Engineer: The target is a CUB domain of human cubilin: GNDNIVGTHGKVASPFWPENYPHNSNYQWTVNVNASHVVHGRILEMDIEEIQNCYYDKLRIYDGPSIHARLIGAYCGTQTESFSSTGNSLTFHFYSDSSISGKGFLLEWFAV

The starting antibody Fv, numbered sequentially along each chain, is: VH: QVQLVQSGAEVKKPGSSVKVSCKASGYTSYFAQVHWVRQAPGQGLEWIGWIEPDEKTTEYNEKFKGKATITADESTNTAYMELSSLRSEDTAVYYCARRYENHEDRYWGQGTLVTVSS VL: DIQMTQSPSTLSASVGDRVTITCRSSQSIKLSRLKDRLEWYQQKPGKAPKLLIYKTSNLQSGVPARFSGSGSGTEFTLTISSLQPDDFATYYCFQDLPINLTFGQGTKVEVK

Computed backbone of the complex, before any changes:
């Protein structure tokens, strides 16, 4: 699925959070804030299948309104990270291809 | 709908290099890896390596480390494979393959024949 | 170093025959956190390979129901229940695990 999110703050989580995420996930969330602000975010919790550079499952974070924007990073395992956009949008992309899943992720974001 | 188009056939001398391109066209939202595979005349398929285009993360078959260099340009939705120090044994058809949106699909390019002869 | 060995290397068959091709791993590749990620491809002369089966037993969209896959651990099977004229081709197994991305050597199915 693809979700467009507007506001000043909020949370994004993997499907079925806090239950295990589904196999064959392909979900995108684009956060849009006021044009005079940027988006700052933080991964609060992560439990995503980790094998060889996140080969199967990952959360990707993009600096802009789509997955065609600059990649900030790709994450799996139990990582916690902070990140910021350079403009007024961020895009999160969650992809899973493994038969083993975990709890997924929970992150928060806010306009700054 | 999705199509992978590779660059044309090449004839090269031993010791030279070649760079094969693989451009995706059609709808593109996400795909996991681009793989490169070769097939020498009359032989089976042999995996060379893969790249995650957004991340620029690569892994290579040990046999091809130092021989192949895989890169990607996401702005043009194109992956590349460069082969260096070509020898006659490198004569083969080289394929790219990508996993597209629905996880289960693996799309293949048409293949690029590289011929290495003096 | 894990090898994938197909048998037979060449198979002569007639239209209507039941055809079975095996693919054997030199070591078990079924890890506790990973399902078997074995794929089967069909290749005709001058053409790129075509995916038939993914994740050991899942039939790719558009592939005729006469094709099926099975197996686990070290032994995997592609079966064609009733061979058709279009099925004379070379078949490859491929292990889609990051620790062993490897093709089998191929099985040519030819007219008897």
């Amino acid at each position: 699925g693809n979700d467009n999110i507007v506001g000043t703050h909020g949370k994004v989580a993997s499907p079925f959070w806090p239950e295990n995420y589904p196999h064959n996930s392909n979900y995108q969330w684009t956060v849009n804030v006021n044009a005079s602000h940027v988006v700052h975010g933080r991964i609060l919790e992560m439990d995503i299948e980790e094998i060889q550079n996140c080969y199967y499952d990952k959360l990707r974070i993009y600096d802009g309104p789509s997955i065609h924007a600059r990649l900030i990073g790709a994450y799996c395992g139990t990582q916690t990270e902070s990140f910021s956009s350079t403009g007024n949008s961020l895009t999160f992309h969650f992809y899973s291809d493994s038969s083993i899943s975990g709890k997924g992720f929970l992150l928060e974001w806010f306009a700054v | 709908q999705v199509q992978l188009v590779q660059s044309g056939a090449e004839v090269k001398k031993p010791g030279s290099s070649v760079k094969v391109s693989c451009k995706a066209s059609g709808y593109t939202s996400y795909f996991a890896q681009v793989h490169w595979v070769r097939q020498a005349p009359g032989q089976g398929l042999e995996w060379i390596g893969w790249i995650e285009p957004d991340e620029k993360t690569t892994e290579y078959n040990e046999k091809f480390k130092g021989k192949a260099t895989i890169t990607a340009d996401e702005s043009t939705n194109t992956a590349y494979m460069e082969l260096s120090s070509l020898r006659s044994e490198d004569t083969a058809v080289y394929y790219c393959a990508r996993r597209y949106e629905n996880h289960e699909d693996r799309y293949w390019g048409q293949g690029t024949l590289v011929t290495v002869s003096s | 170093d894990i090898q994938m060995t197909q048998s037979p290397s060449t198979l002569s068959a007639s239209v209507g025959d039941r055809v079975t091709i095996t693919c054997r791993s030199s070591q078990s590749i079924k890890l506790s956190r990973l399902k078997d990620r074995l794929e089967w491809y069909q290749q005709k002369p001058g053409k790129a390979p075509k995916l038939l089966i993914y994740k050991t037993s899942n039939l790719q969209s558009g592939v005729p129901a006469r094709f099926s896959g099975s197996g686990s651990g070290t032994e995997f099977t592609l079966t064609i229940s009733s061979l058709q004229p279009d099925d004379f081709a070379t078949y490859y197994c491929f292990q889609d695990l990051p620790i062993n991305l490897t093709f089998g050597q191929g099985t040519k199915v030819e007219v008897k």

Analyst: All structures and binding effects here are computed, not measured, and may be mistaken.

Engineer: The first mutant is heavy-chain Y30L + light-chain R33T + P98L. What do the old residues touch?

Analyst: On the target, Y30 hydrogen-bonds to R60 and packs against R60, H93 and Y95; R33 pairs with E49 and rests on I100; P98 lies against Q52, Y55 and Y56. The mutant ranks lower, with no reliable pose. Losing a hydrogen bond and a salt bridge together may be the cause.

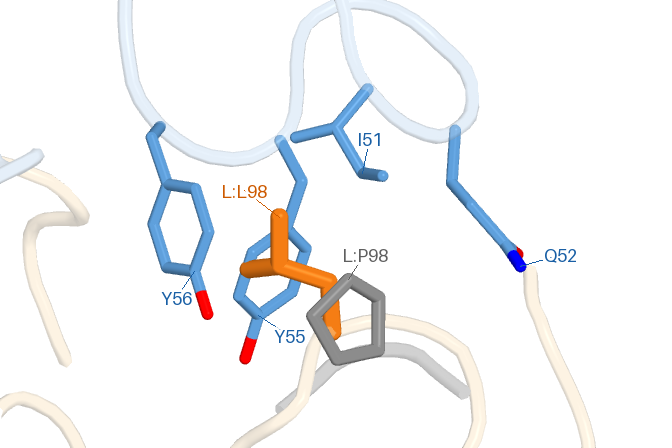
Light-chain P98L is overlaid on the parent pose near target Q52, Y55 and Y56, with the old side chain gray, the new one orange and target residues blue. Only one of the repeated predictions is pictured each time, with dashes for its possible hydrogen bonds; the description keeps to bonds found in a majority of the models.

Engineer: What about heavy-chain E52D + E101W + E104D?

Analyst: E52 forms salt bridges with target K58 and R60, the E101 backbone hydrogen-bonds to target N26, and E104 grazes target N24. The calculation disfavors this set and leaves its placement uncertain. Aspartate keeps the charge but shortens the reach, while tryptophan adds considerable bulk; either could matter.

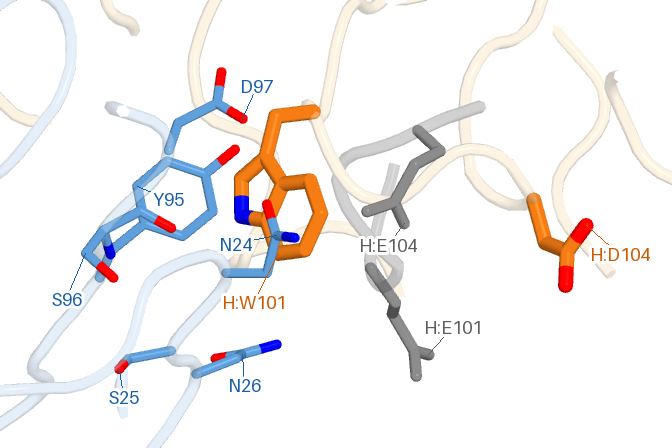
Heavy-chain E101W + E104D are superimposed on the parent pose beside target N24, N26 and Y95.

Engineer: Next is heavy-chain Y30F + light-chain D96R.

Analyst: Y30 has its hydrogen bond to target R60. D96 hydrogen-bonds to target Y55 and, through its backbone, to Y56. This is expected to be a weaker binder, and no clear pose emerges. Phenylalanine lacks the hydroxyl and arginine reverses a charge, but their effects cannot be separated.

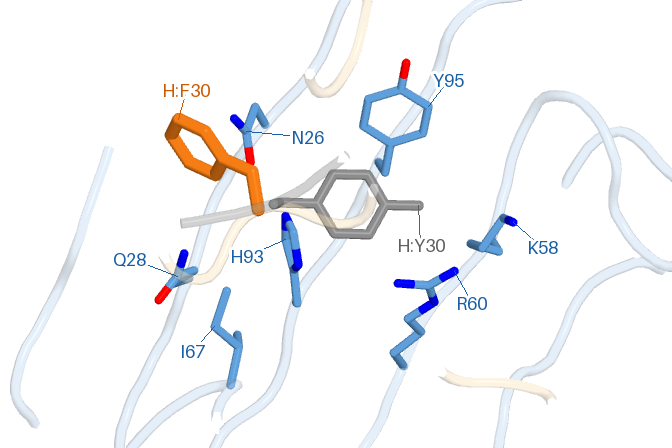
Heavy-chain Y30F appears on the parent pose near target R60, H93 and Y95.

Engineer: How does heavy-chain Y30W + W50G + D54Y fare?

Analyst: Besides Y30 at target R60, this changes W50, which packs against target Y55, and D54, which pairs with target R60 and hydrogen-bonds to Y62. It ranks lower and has no trustworthy docking. Glycine removes the whole ring beside Y55, which plausibly contributes.

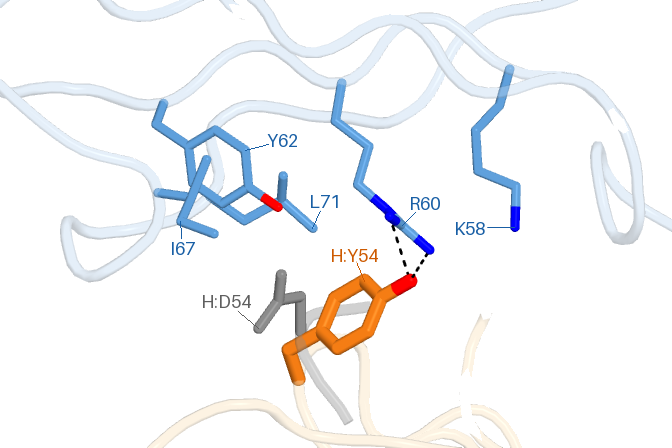
Heavy-chain D54Y is shown with target R60, Y62 and I67.

Engineer: And heavy-chain D54E + light-chain K55I + P98D?

Analyst: D54 contacts target R60 and Y62, K55 bonds to target N24 and D97, and P98 sits against target Y55 and Y56. The swaps are predicted to be harmful together, with the binding mode unresolved. Isoleucine cannot keep the salt bridge to D97, and aspartate may be a poor partner for the tyrosine rings.

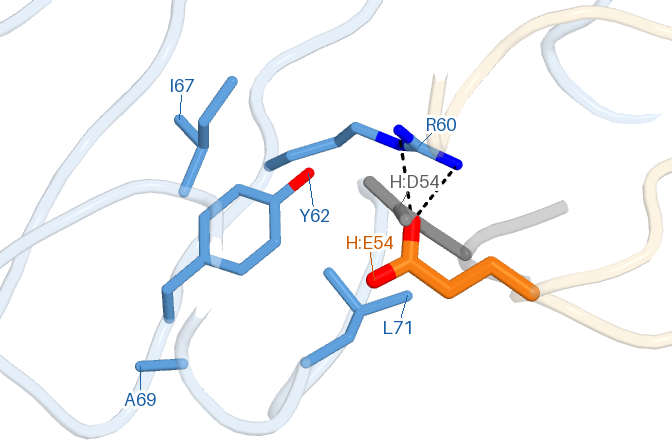
Heavy-chain D54E is drawn beside target R60, Y62 and L71.

Engineer: Suppose the swaps are heavy-chain D54R + E55D.

Analyst: Both old acids pair with target R60, and E55 also reaches target K58, L71 and A74. The pair is disfavored, and the model cannot place it securely. It probably suffers from bringing arginine to a positive patch while shortening the neighboring acid.

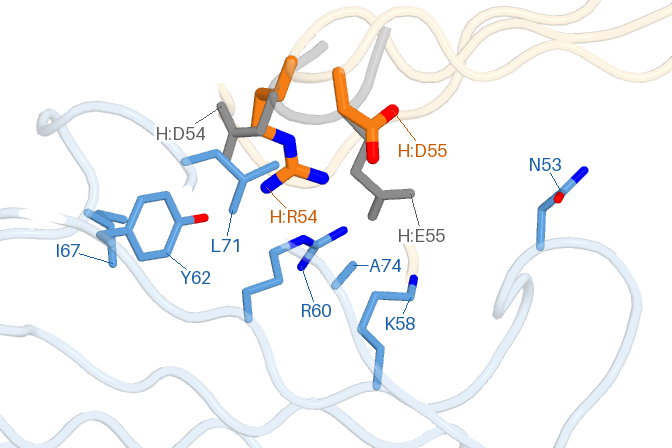
Heavy-chain D54R + E55D are shown near target K58, R60 and Y62.

Engineer: What happens with heavy-chain E52T + light-chain R33D + P98V?

Analyst: E52 pairs with target K58 and R60, R33 pairs with target E49, and P98 packs on target Y55 and Y56. A weaker binder is expected, without a dependable pose. Aspartate could repel E49 where arginine attracts it, though that swap is not isolated.

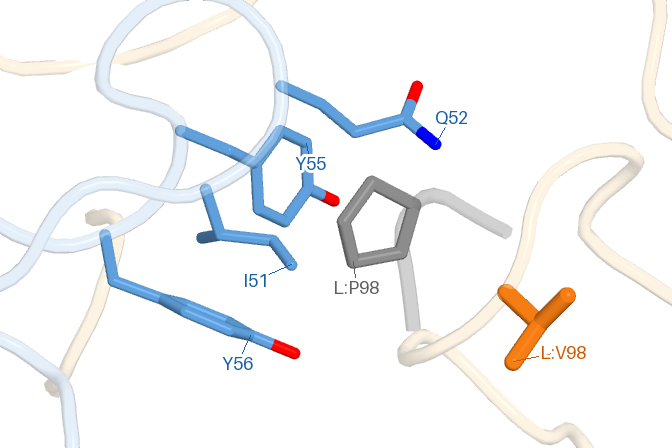
Light-chain P98V is laid over the parent pose by target Q52, Y55 and Y56.

Engineer: Now take heavy-chain E52F + D54H + T58S, all in CDR-H2.

Analyst: E52 and D54 supply salt bridges to the target's K58/R60 patch, D54 also bonds to target Y62, and T58 has no steady contact. The mutant ranks far higher and becomes the parent sequence.

H54 keeps the hydrogen bond and packing with target Y62, while F52 only brushes target K58 and R60, and S58 hardly reaches target N53. The pose shifts: heavy-chain Y30 leaves target R60 and H93 for H68, and heavy-chain F31 settles against R60. The new seating may outweigh the lost salt bridges, but no single swap can take the credit.

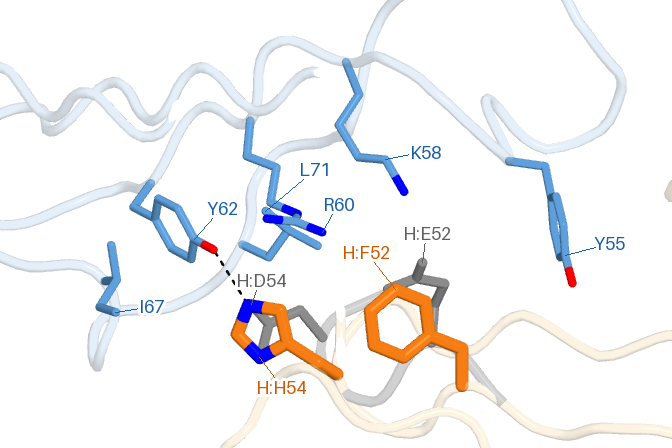
Heavy-chain E52F + D54H are drawn with target K58, R60 and Y62.

Engineer: From there, what does heavy-chain F52W + T57W do?

Analyst: F52 lightly touches target K58 and R60, and T57 packs against target N53. The calculation strongly disfavors the pair. Both tryptophans pack on target Y55, but heavy-chain E59 loses its hydrogen bonds to target Q52 and N53, and light-chain D96 loses its bond to Y55. The added bulk seems to displace useful polar contacts.

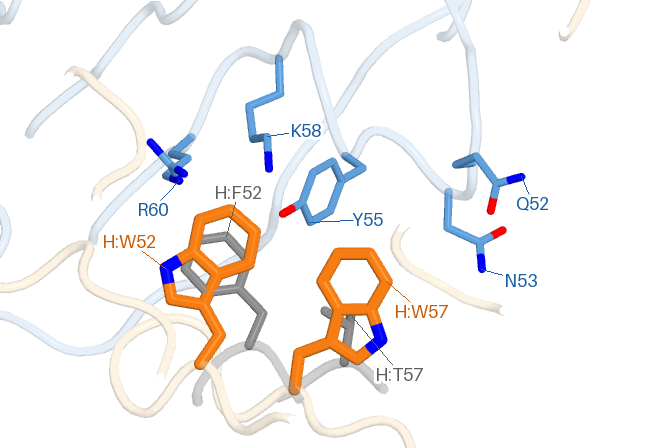
Heavy-chain F52W + T57W are shown around target N53 and Y55.

Engineer: Consider heavy-chain R99W + E101I + light-chain P98V.

Analyst: R99 skims target Y55. In this parent, E101 forms a salt bridge with target R60 and packs on Y95, while P98 lies against target I51, Y55 and Y56. The mutant ranks far lower and cannot be positioned reliably. Leaving R60 without this acidic partner is one likely cost.

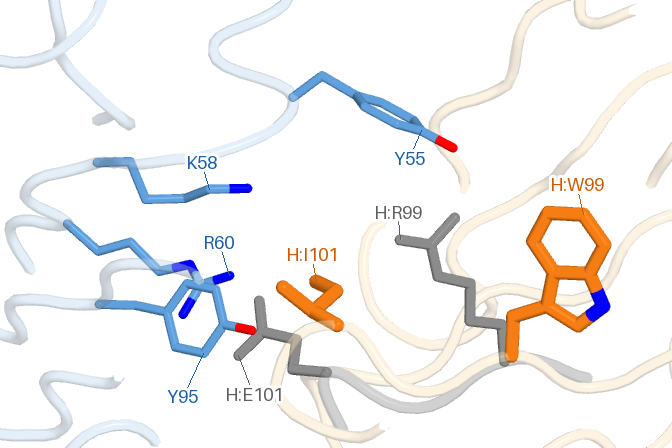
Heavy-chain R99W + E101I are overlaid on the parent pose near target Y55, R60 and Y95.

Engineer: How about heavy-chain Q33L + E101W?

Analyst: Q33 hydrogen-bonds to and packs against target Y55, and E101 meets target R60 and Y95. This is predicted to be very harmful, with no convincing pose. Both replacements could offer packing, but leucine cannot make that side-chain hydrogen bond and tryptophan cannot form a salt bridge.

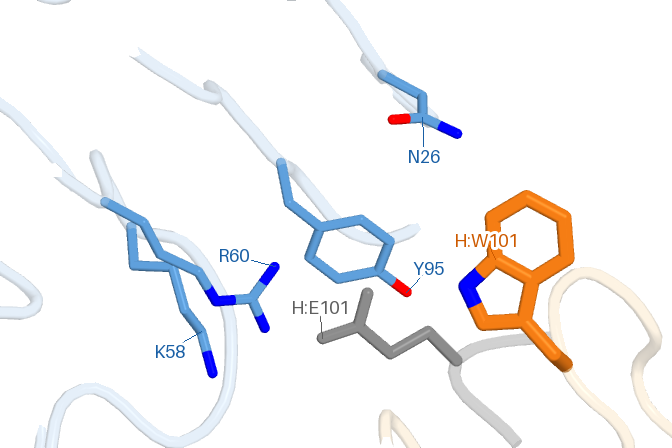
Heavy-chain E101W is placed on the parent pose beside target K58, R60 and Y95.

Engineer: The next mutant is heavy-chain Y30F + D105N + light-chain D96E.

Analyst: Y30 now hydrogen-bonds to and rests on target H68, D105 has no stable contact, and D96 bonds to target Y55 and Y56. It is expected to be a stronger binder, so these swaps join the parent sequence.

F30 packs against target I67 and H68. E96 keeps the hydrogen bonds and adds packing on target Y55, while N105 makes no lasting contact. Better packing may explain the gain. Y30F also appears in the disfavored mutant with light-chain D96R, so its companions or the parent's pose evidently matter.

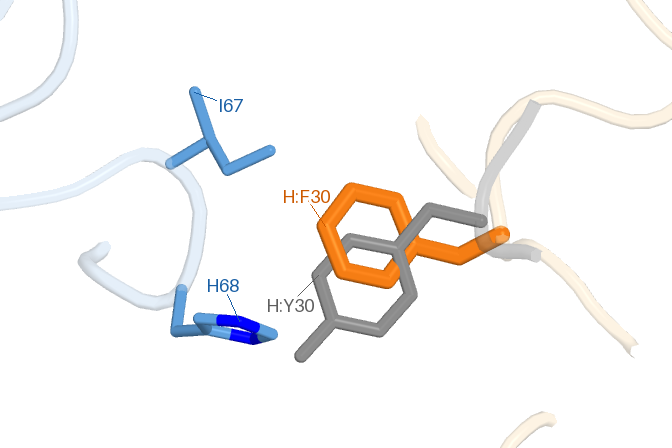
Heavy-chain Y30F is shown with target I67 and H68.

Engineer: What of heavy-chain H54V + light-chain E96H?

Analyst: Each old residue hydrogen-bonds to and packs on a target tyrosine: H54 with Y62, and E96 with Y55. The mutant ranks much lower, and its pose is uncertain. Valine has no polar group for Y62, and histidine may not reproduce the acid's bond to Y55.

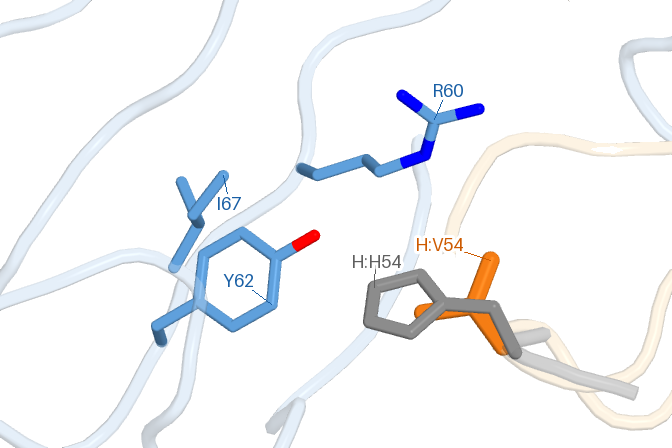
Heavy-chain H54V is drawn near target R60, Y62 and I67.

Engineer: And heavy-chain T57V + E101I + light-chain L97I?

Analyst: T57 rests on target N53, E101 pairs with target K58 and R60 and packs on Y95, and L97 grazes target Y56. The set is strongly disfavored, with no settled binding mode. The swaps at 57 and 97 roughly preserve size, making the lost charge at 101 the leading suspect.

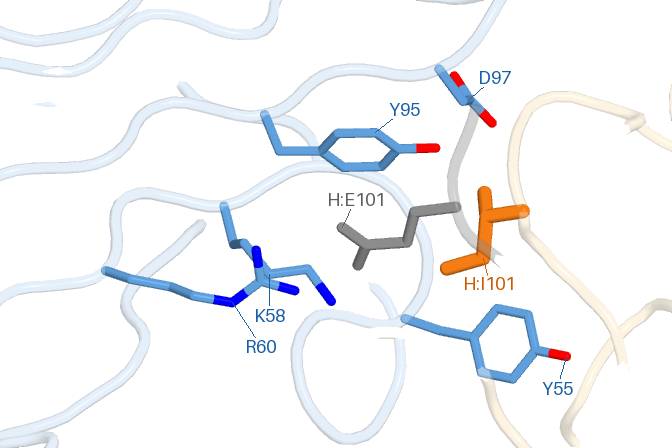
Heavy-chain E101I is superimposed on the parent pose near target K58, R60 and Y95.

Engineer: What comes of heavy-chain F31R + E55Q + E101F?

Analyst: F31 packs against target R60, I67 and H93, while E55 and E101 both pair with target K58 and R60. A much weaker binder is expected, and the model finds no firm placement. Removing both acids and adding arginine probably turns attraction at this patch into repulsion.

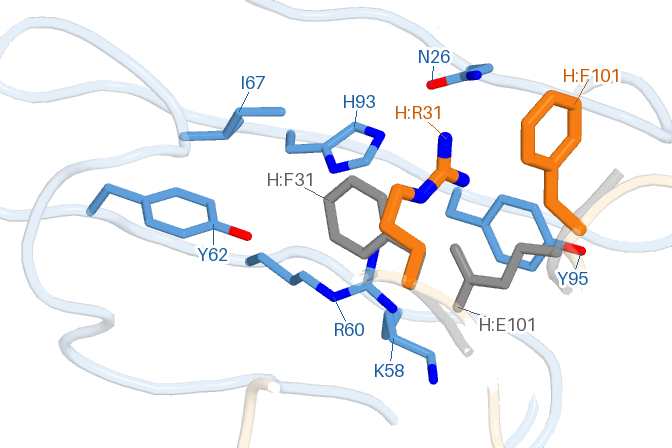
Heavy-chain F31R + E101F are laid onto the parent pose by target K58, R60 and H93.

Engineer: Take light-chain I99P + L101F, in CDR-L3.

Analyst: The I99 backbone hydrogen-bonds to target Q52, and L101 only just reaches target Y55. The pair is predicted to be helpful and is carried into the parent sequence.

P99 gives up that bond and merely brushes Q52, but F101 packs against Y55. Heavy-chain W50 also gains contact with target N53, while light-chain D36 comes near the like-charged target D97. Aromatic packing, perhaps with a stiffer loop, may outweigh the costs.

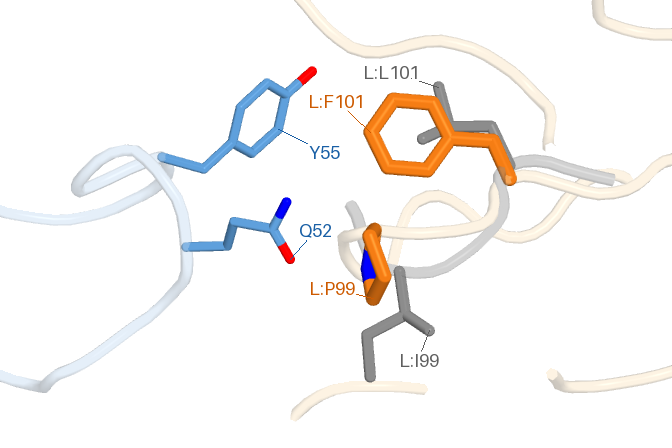
Light-chain I99P + L101F are shown beside target Q52 and Y55.

Engineer: How does heavy-chain E101K + light-chain R37L + F101Y compare?

Analyst: Heavy-chain E101 meets target R60 and Y95, light-chain R37 pairs with target D97 and packs on Y56, and light-chain F101 lies against target Y55. It ranks far lower, without a credible pose. Lysine could repel R60 and leucine cannot pair with D97, so the added hydroxyl cannot be judged alone.

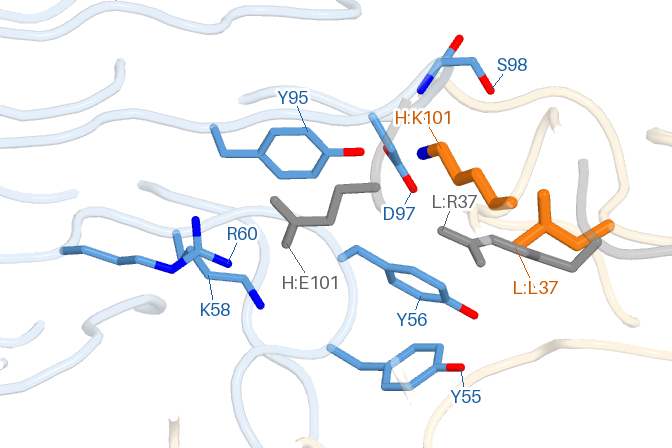
Heavy-chain E101K + light-chain R37L are overlaid on the parent pose near target Y56, R60 and D97.

Engineer: Which design is best overall?

Analyst: The one carrying heavy-chain Y30F + E52F + D54H + T58S + D105N and light-chain D96E + I99P + L101F. It ranks far above the start, with a confidently predicted interface: VH: QVQLVQSGAEVKKPGSSVKVSCKASGYTSFFAQVHWVRQAPGQGLEWIGWIFPHEKTSEYNEKFKGKATITADESTNTAYMELSSLRSEDTAVYYCARRYENHENRYWGQGTLVTVSS VL: DIQMTQSPSTLSASVGDRVTITCRSSQSIKLSRLKDRLEWYQQKPGKAPKLLIYKTSNLQSGVPARFSGSGSGTEFTLTISSLQPDDFATYYCFQELPPNFTFGQGTKVEVK

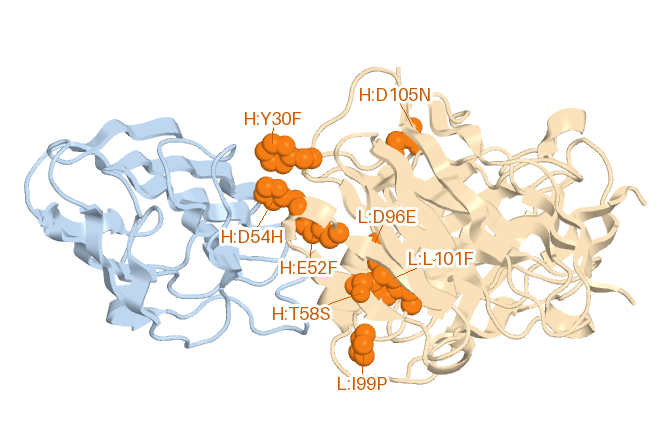
The final complex has the target in pale blue, the binder in pale orange and side chains that differ from the start as orange spheres.

Engineer: So what does this target want from a binder?

Analyst: The predictions favor surrounding target Y55 with both packing and hydrogen bonds. Heavy-chain W50 and light-chain P98 and F101 supply rings, while heavy-chain Q33 and light-chain E96 supply polar partners. Nearby, heavy-chain E59 bonds to target Q52 and N53.

At target K58 and R60, they favor glutamates at heavy-chain 55 and 101, though the acids at 52 and 54 can be replaced, by phenylalanine and a histidine that bonds to target Y62. Phenylalanines at heavy-chain 30 and 31 cover target I67, H68 and H93. The target's acidic E49 and D97 suit the arginines at light-chain 33 and 37.

They disfavor mutants that reverse these charges, remove the acid at heavy-chain 101, strip the polar partners from the target tyrosines, or crowd heavy-chain 52 and 57 with tryptophans. Every mutant combines swaps, so these preferences for individual positions remain inferences.